Interviewer: The target is a PemK family protein from Chloroflexus, with this sequence: MSTSKSPRRGEIWQADLGDQTSGLVLIVSTDAFEHLPIRLVARLRPWEDRFAGMVWLQRLEGTWPTRLGKPHAVDLLQLHSIEVHRLRTMVGRAPAIRMDEIAAAIALVVDYNPAG

The starting design is a 77-residue minibinder: FLEELQRKGKRLFLHAIRNLPPKYRKEAERAWEKLEKKFYKAVAKGPEGEKEANLLAQKMLRVHVKWARKAKAIAAQ

Predicted structure:
Amino acid sequence: MSTSKSPRRGEIWQADLGDQTSGLVLIVSTDAFEHLPIRLVARLRPWEDRFAGMVWLQRLEGTWPTRLGKPHAVDLLQLHSIEVHRLRTMVGRAPAIRMDEIAAAIALVVDYNPAG
Amino acid sequence: FLEELQRKGKRLFLHAIRNLPPKYRKEAERAWEKLEKKFYKAVAKGPEGEKEANLLAQKMLRVHVKWARKAKAIAAQ
Repeated sequence: MSTSKSPRRGEIWQADLGDQTSGLVLIVSTDAFEHLPIRLVARLRPWEDRFAGMVWLQRLEGTWPTRLGKPHAVDLLQLHSIEVHRLRTMVGRAPAIRMDEIAAAIALVVDYNPAG
Repeated sequence: FLEELQRKGKRLFLHAIRNLPPKYRKEAERAWEKLEKKFYKAVAKGPEGEKEANLLAQKMLRVHVKWARKAKAIAAQ
């Protein structure tokens, strides 16, 4: 039985990406938007050693709490809006500290330049 | 590339700690500067220092998050 619950920031989901494509995504949008029918997500890719140091490819370990089995890269150049109904299966979640680091990395990726 | 990204990262860090009381802000800056010195030393090695520089940049991101959390906690008092 699937308990219907609102997908939340930091959760990793298997998602329907359209055109018979599915994949893993990490929810990065604030839970302040949890009543909206969409989430902002980042695509996950299996980790490759050449990704080390690329700020837009943030590593997640494969062990609990992510439950990914293998390390993955959170691809911050693959940010997408996704409808909640396309989030099919919760796999795990990123540690809270990693979510803070990922958010800081997103700020770099979008060239956030605070006015002072 | 690495140097430009580091300069942008420093701006974000300084912004995140701008409202810390001076004692804590100085502590945060010292922590950042310690890693920053090592970062630029690694960059100066050229390609052989790239992996070390990247690891240091990730550590600096962690310093940013630690002190941003402290700033938020103090503001909530």

How does it sit on the target?

Designer: It is a helical binder that the predictions cannot place on the target with confidence. All structures and outcomes here are computed rather than measured, with each effect taken from a comparison of predicted interfaces.

Interviewer: The first round is A44K, in the binder's second helix, where Ala44 has no contacts we can trust. Is this variant predicted to be a weaker or stronger partner for the target?

Designer: Apparently neither. The placement stays uncertain with lysine, so contacts explain nothing here. The starting design remains the running best.

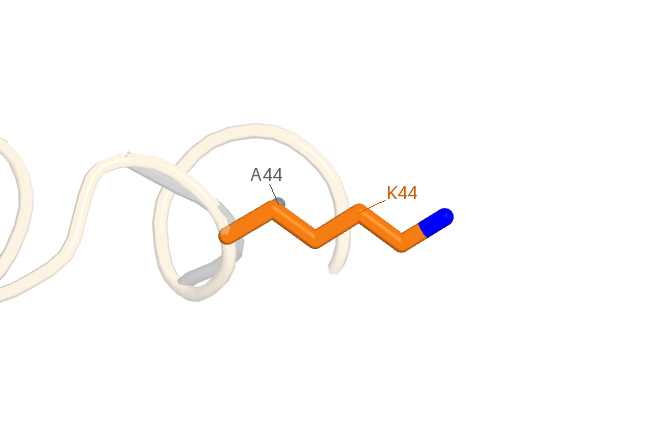
A44K with the old binder laid onto the new pose, the old side chain gray and the new orange; target residues, blue in close-ups, are too distant to be drawn. Throughout, dashed lines are the polar contacts of just the one model drawn; the discussion ignores those that don't recur across predictions.

Interviewer: Binder Leu12, in the first helix, also has no reliable partner. Would L12Y hurt the binder's modelled grip?

Designer: Yes, it is expected to weaken binding, so leucine stays. The variant has no dependable pose either. Tyrosine's bulkier ring and polar hydroxyl may suit the position poorly, but that is only an inference.

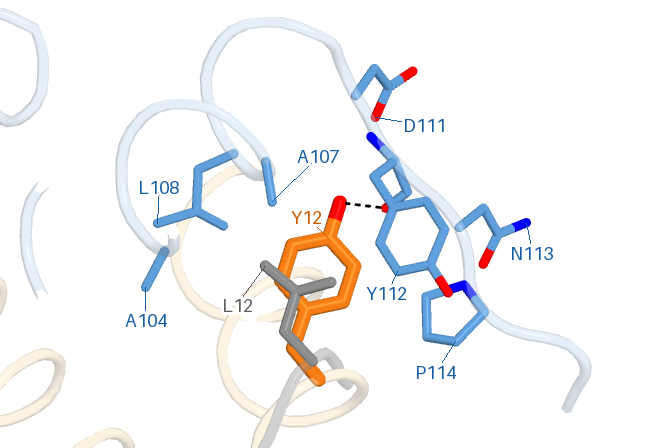
L12Y with nearby target residues including Leu108, Tyr112 and Pro114.

Interviewer: In the binder's third helix, Leu61's contacts are just as uncertain. Does L61P make this a weaker binder in the predictions?

Designer: Yes, predicted binding is weaker, and the mutation is dropped. The pose remains unresolved. Proline removes much of leucine's hydrophobic reach and tends to disrupt helices, and either could matter.

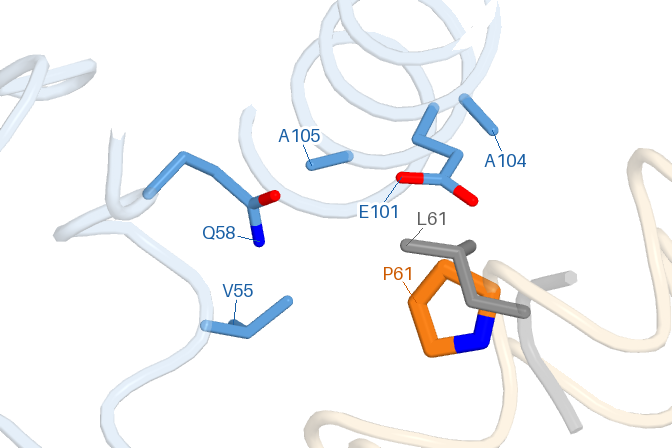
L61P with target Val55, Gln58, Glu101, Ala104 and Ala105.

Interviewer: Does L61Y, at that same leucine, compromise predicted recognition of the target?

Designer: Yes, modelled recognition suffers, again without a trustworthy pose. Tyrosine fits a helix far better than proline, so perhaps leucine's own size and nonpolar character matter. The running best is unchanged.

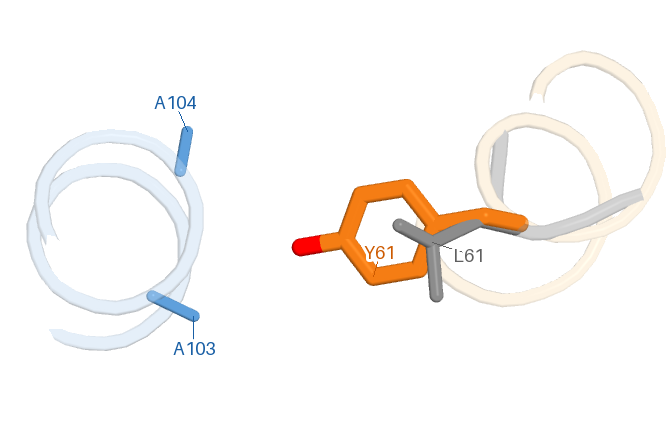
L61Y with target Ala103 and Ala104, the old binder laid onto the new pose.

Interviewer: Binder Gly9, in the first helix, has no contact that can be assigned. Does G9L raise, lower or preserve predicted binding?

Designer: It raises it, and this becomes the running best. The binder now takes a confident position, with Leu9 against target Leu108. Leucine probably supplies hydrophobic surface that glycine lacks, and it may also steady the helix.

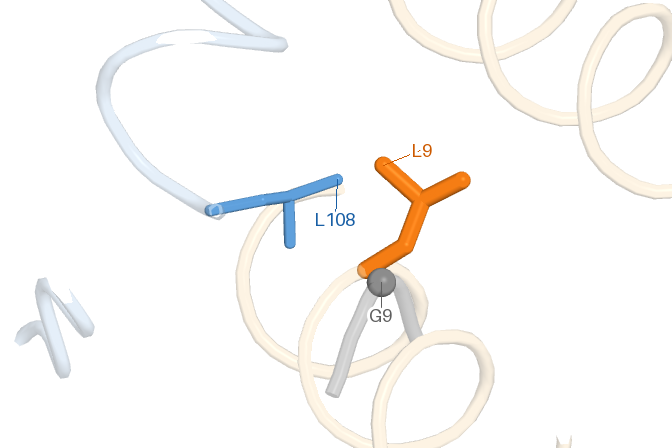
G9L beside target Leu108.

Interviewer: With Leu9 in place, A53Q changes a third-helix alanine that makes no consistent contact with the target. Is the variant a weaker or stronger partner?

Designer: Neither, by prediction, so it is set aside. Gln53 finds no lasting partner. Binder Lys8 stops resting against target Asp111, with little apparent cost.

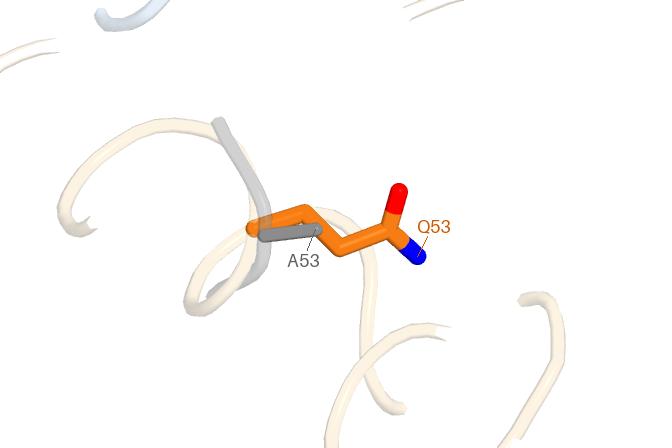
A53Q, with no target residue near enough to draw.

Interviewer: Binder Gln58, in the third helix, hydrogen-bonds to a target strand residue that happens also to be Gln58. Would Q58D hurt the binder's grip?

Designer: No, it is predicted to improve it, and Q58D joins the running best. Asp58 loses the hydrogen bond and only grazes target Gly53 and Gln58. Those contacts do not explain the gain.

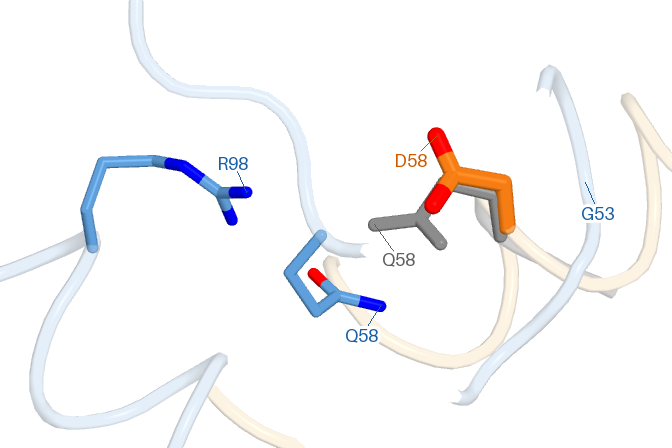
Q58D with target Gly53, Gln58 and Arg98.

Interviewer: Arg11, in the binder's first helix, hydrogen-bonds to Asn113 in a target loop. Does R11S make this a weaker binder?

Designer: Yes, weaker as modelled, so arginine stays. Serine just brushes target Asn113 and Ala115, and the hydrogen bond disappears. It is probably too short to span the gap that arginine crosses.

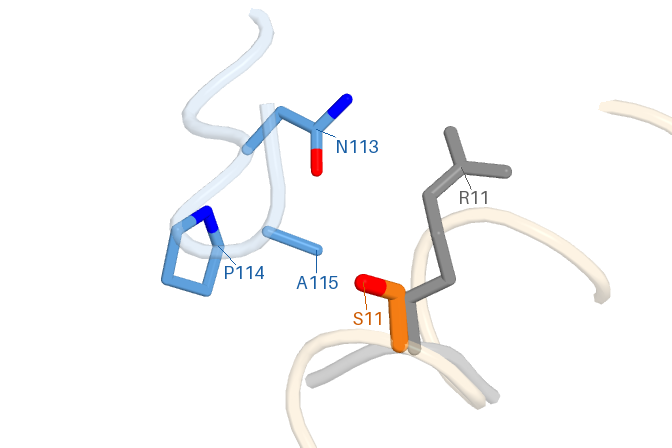
R11S with target Asn113, Pro114 and Ala115.

Interviewer: Binder Lys41, in the second helix, has no persistent target contact. Does K41A compromise recognition?

Designer: No, predicted recognition is essentially unaffected. Alanine does not engage the target either, which suggests the position lies outside the interface. The running best keeps lysine.

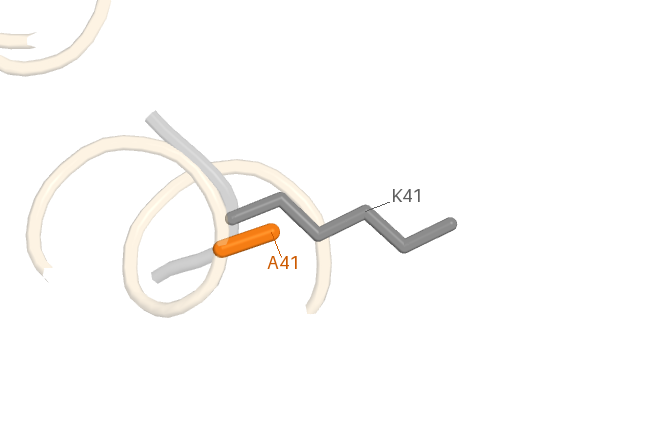
K41A, with no target residue within drawing range.

Interviewer: Val65, in the binder's third helix, lies against Asp100 and Glu101 on a target helix. Does V65K raise, lower or preserve binding?

Designer: It lowers predicted binding sharply and is discarded. The binder can no longer be placed reliably. Lysine might look attractive beside acidic residues, but the site probably needs a compact side chain more than an opposite charge.

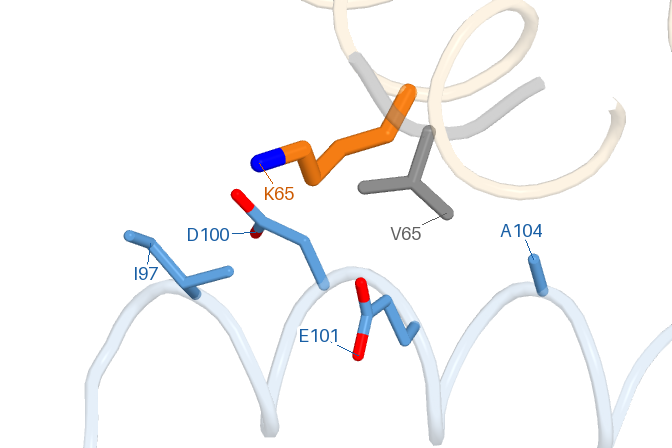
V65K with target Ile97, Asp100, Glu101 and Ala104.

Interviewer: V65L replaces that same valine with another hydrophobic residue. Is this variant a weaker or stronger partner?

Designer: Much weaker, the predictions say, and the confident pose is lost again. Since an uncharged replacement also fares badly, shape is the likely issue. The short, branched valine seems to fit where longer side chains cannot, and it stays.

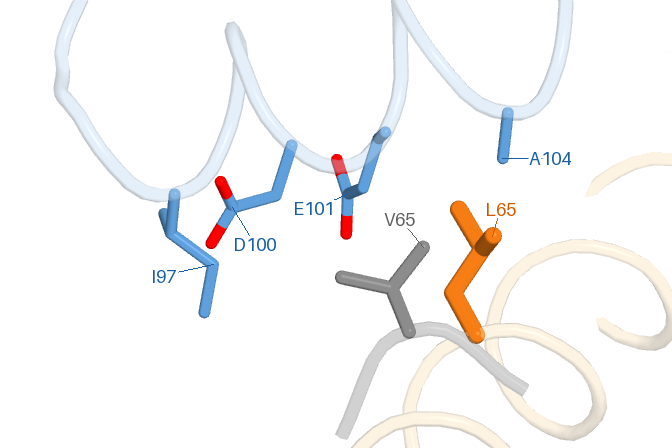
V65L with target Ile97, Asp100, Glu101 and Ala104.

Interviewer: Glu29, in the binder's second helix, has no regular partner on the target. Would E29L hurt the grip?

Designer: No, binding is expected to hold about steady. Leucine gains no stable contact, so its hydrophobic surface presumably goes unused. The mutation is not carried forward.

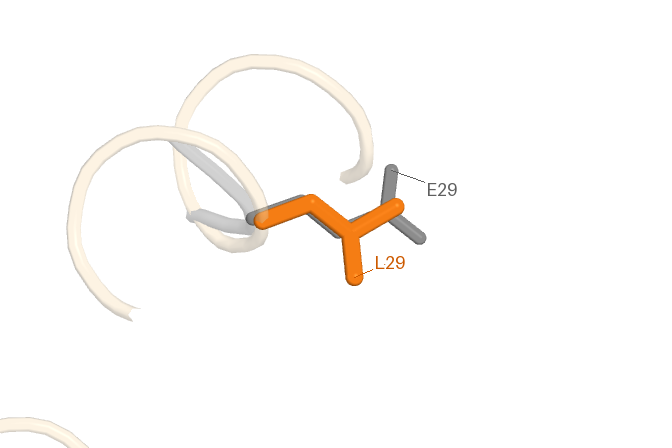
E29L, with no target residue close enough to show.

Interviewer: Binder Arg62, in the third helix, rests on target Glu101. Does R62Q make this a weaker binder?

Designer: Yes, it is predicted to be weaker, and arginine is retained. Glutamine scarcely reaches Glu101. It is shorter and neutral, so it probably gives up both packing and attraction to the acidic side chain.

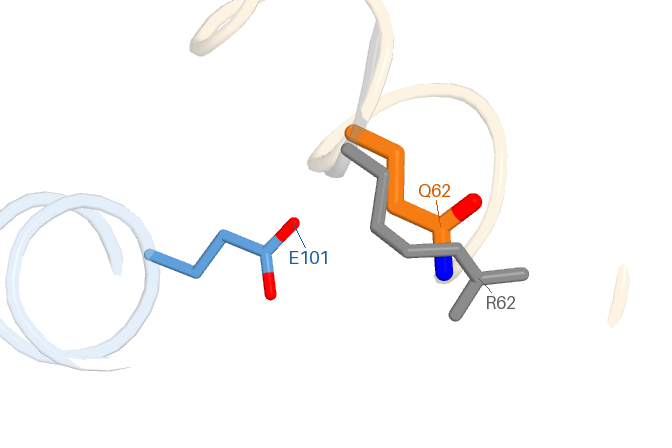
R62Q beside target Glu101.

Interviewer: His15, in the binder's first helix, sits against Pro114 in a target loop. Does H15F compromise recognition?

Designer: Yes, computed recognition is compromised, so histidine stays. Phenylalanine sits against the same proline, and the contacts leave the loss unexplained. Histidine's smaller, more polar ring may suit this spot better.

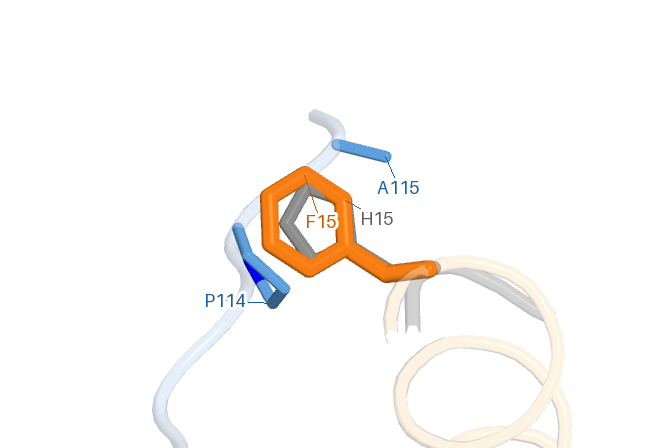
H15F with target Pro114 and Ala115.

Interviewer: Binder Asn54, in the third helix, leans on Gly53 in a target loop. Does N54Q raise, lower or preserve binding?

Designer: It raises predicted binding and enters the running best. Gln54 still meets Gly53. Elsewhere, binder Lys51 gains hydrogen bonds to the backbone of target Arg50 and Ala52, and binder Leu5 comes against target Leu108. The longer side chain may let the binder settle more favorably, so that other residues make the new contacts.

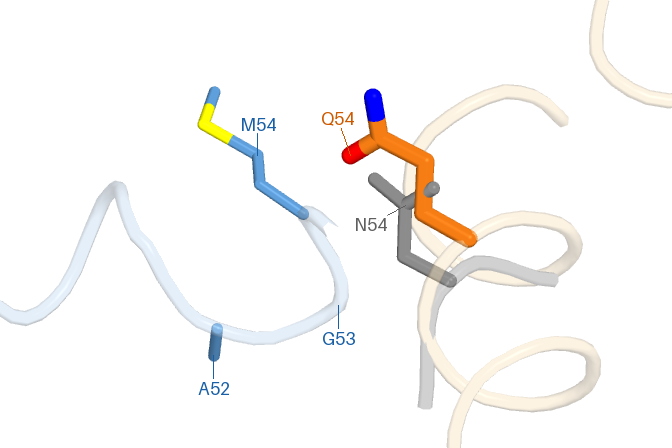
N54Q with target Ala52, Gly53 and Met54.

Interviewer: Binder Leu61 now nestles against Ala104 and Ala105 on the target helix. Is the L61Q variant a weaker or stronger partner?

Designer: Far weaker, it appears from the prediction, so leucine remains. Gln61 trades that packing for a hydrogen bond to the backbone of target Glu101. Binder Lys51 loses its backbone hydrogen bonds, and binder Leu55 parts from target Ala52. Taken with the proline and tyrosine results, this suggests that the alanine patch favors a nonpolar, helix-friendly residue of about leucine's size.

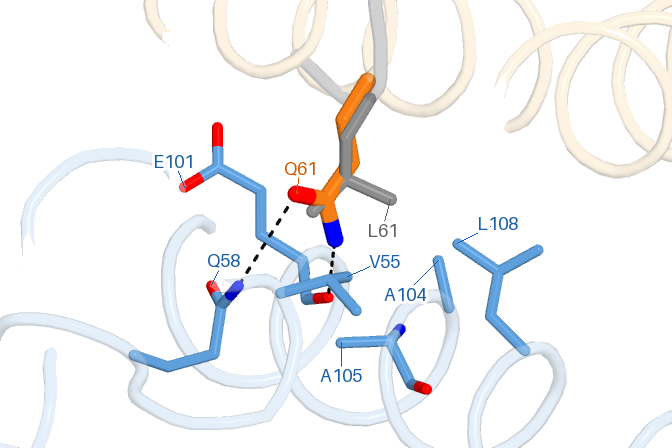
L61Q with target residues including Glu101, Ala104, Ala105 and Leu108.

Interviewer: The next round is F1M+D58Q. Binder Phe1, in the opening loop, lies on target Trp56, while binder Asp58 skims target Gly53 and Gln58. Would the pair hurt the grip?

Designer: No, it improves the modelled grip, and both are carried forward. Met1 has no settled contact, and the restored Gln58 hydrogen-bonds to target Gln58 again. Binder Leu5 loses its packing with target Val55 and Leu108, as does binder Leu61 with target Ala105. The hydrogen bond might help, yet aspartate was favored here in an earlier background. Neither mutation can be credited alone, and the contacts offer no clear explanation.

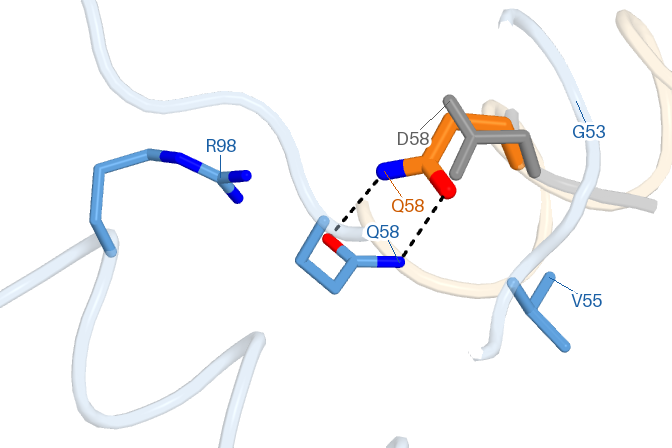
D58Q with target Gly53, Val55, Gln58 and Arg98.

Interviewer: Ala57, in the binder's third helix, makes no sustained target contact. Does A57N make this a weaker binder?

Designer: No, a stronger one by prediction, and it becomes the running best. Asn57 lightly touches Val55 in a target loop. The extra reach may help, though so faint a contact hardly accounts for the gain.

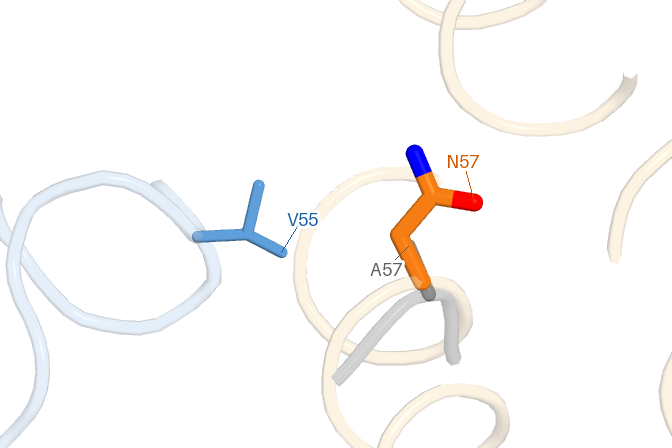
A57N beside target Val55.

Interviewer: Which design is best overall?

Designer: The one carrying F1M+G9L+N54Q+A57N, with position 58 back at its original glutamine. Its predicted binding is far better than the starting design's, and its interface is modelled with confidence.

Its sequence is: MLEELQRKLKRLFLHAIRNLPPKYRKEAERAWEKLEKKFYKAVAKGPEGEKEAQLLNQKMLRVHVKWARKAKAIAAQ

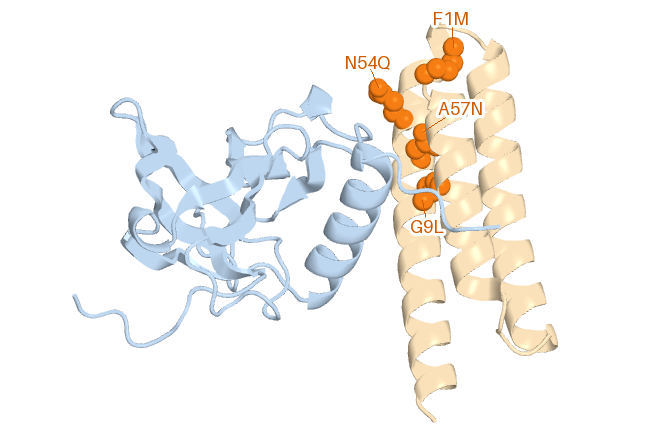
The whole final complex, with the target pale blue, the binder pale orange and side chains that differ from the start as orange spheres.

Interviewer: So what does this target want from a binder?

Designer: The predictions favor an interface carried by the binder's first and third helices. On the first, they favor hydrophobic side chains at Leu9 and Leu12, both against target Leu108, with Leu12 also meeting Tyr112 and Pro114. Around them, binder Lys8 forms a salt bridge with target Asp111, the long Arg11 hydrogen-bonds to target Asn113, and His15 covers target Pro114.

On the third helix, they favor Leu61 over target Ala104 and Ala105, and a compact Val65 against target Asp100 and Glu101. Long, positive side chains complement those acids. Binder Arg62 forms a salt bridge with Glu101, despite the like charge of target Arg98 nearby, and binder Arg69 forms one with Asp100 while resting on target Ile97.

Earlier in that helix, binder Lys51 hydrogen-bonds to the backbone of target Arg50 and Ala52, while binder Gln54 and Leu55 lie against target Gly53 and Ala52, respectively. Binder Gln58 pairs with target Gln58, though the evidence for glutamine there is mixed, and asparagine is favored over alanine at binder position 57.

The predictions argue most strongly against lengthening binder Val65 or putting a polar glutamine at 61. They also disfavor proline or tyrosine at 61, shortening Arg11 or Arg62, and bulkier aromatics at 12 or 15. The single mutations that stay clear of the target, at binder positions 29, 41 and 53, make little predicted difference.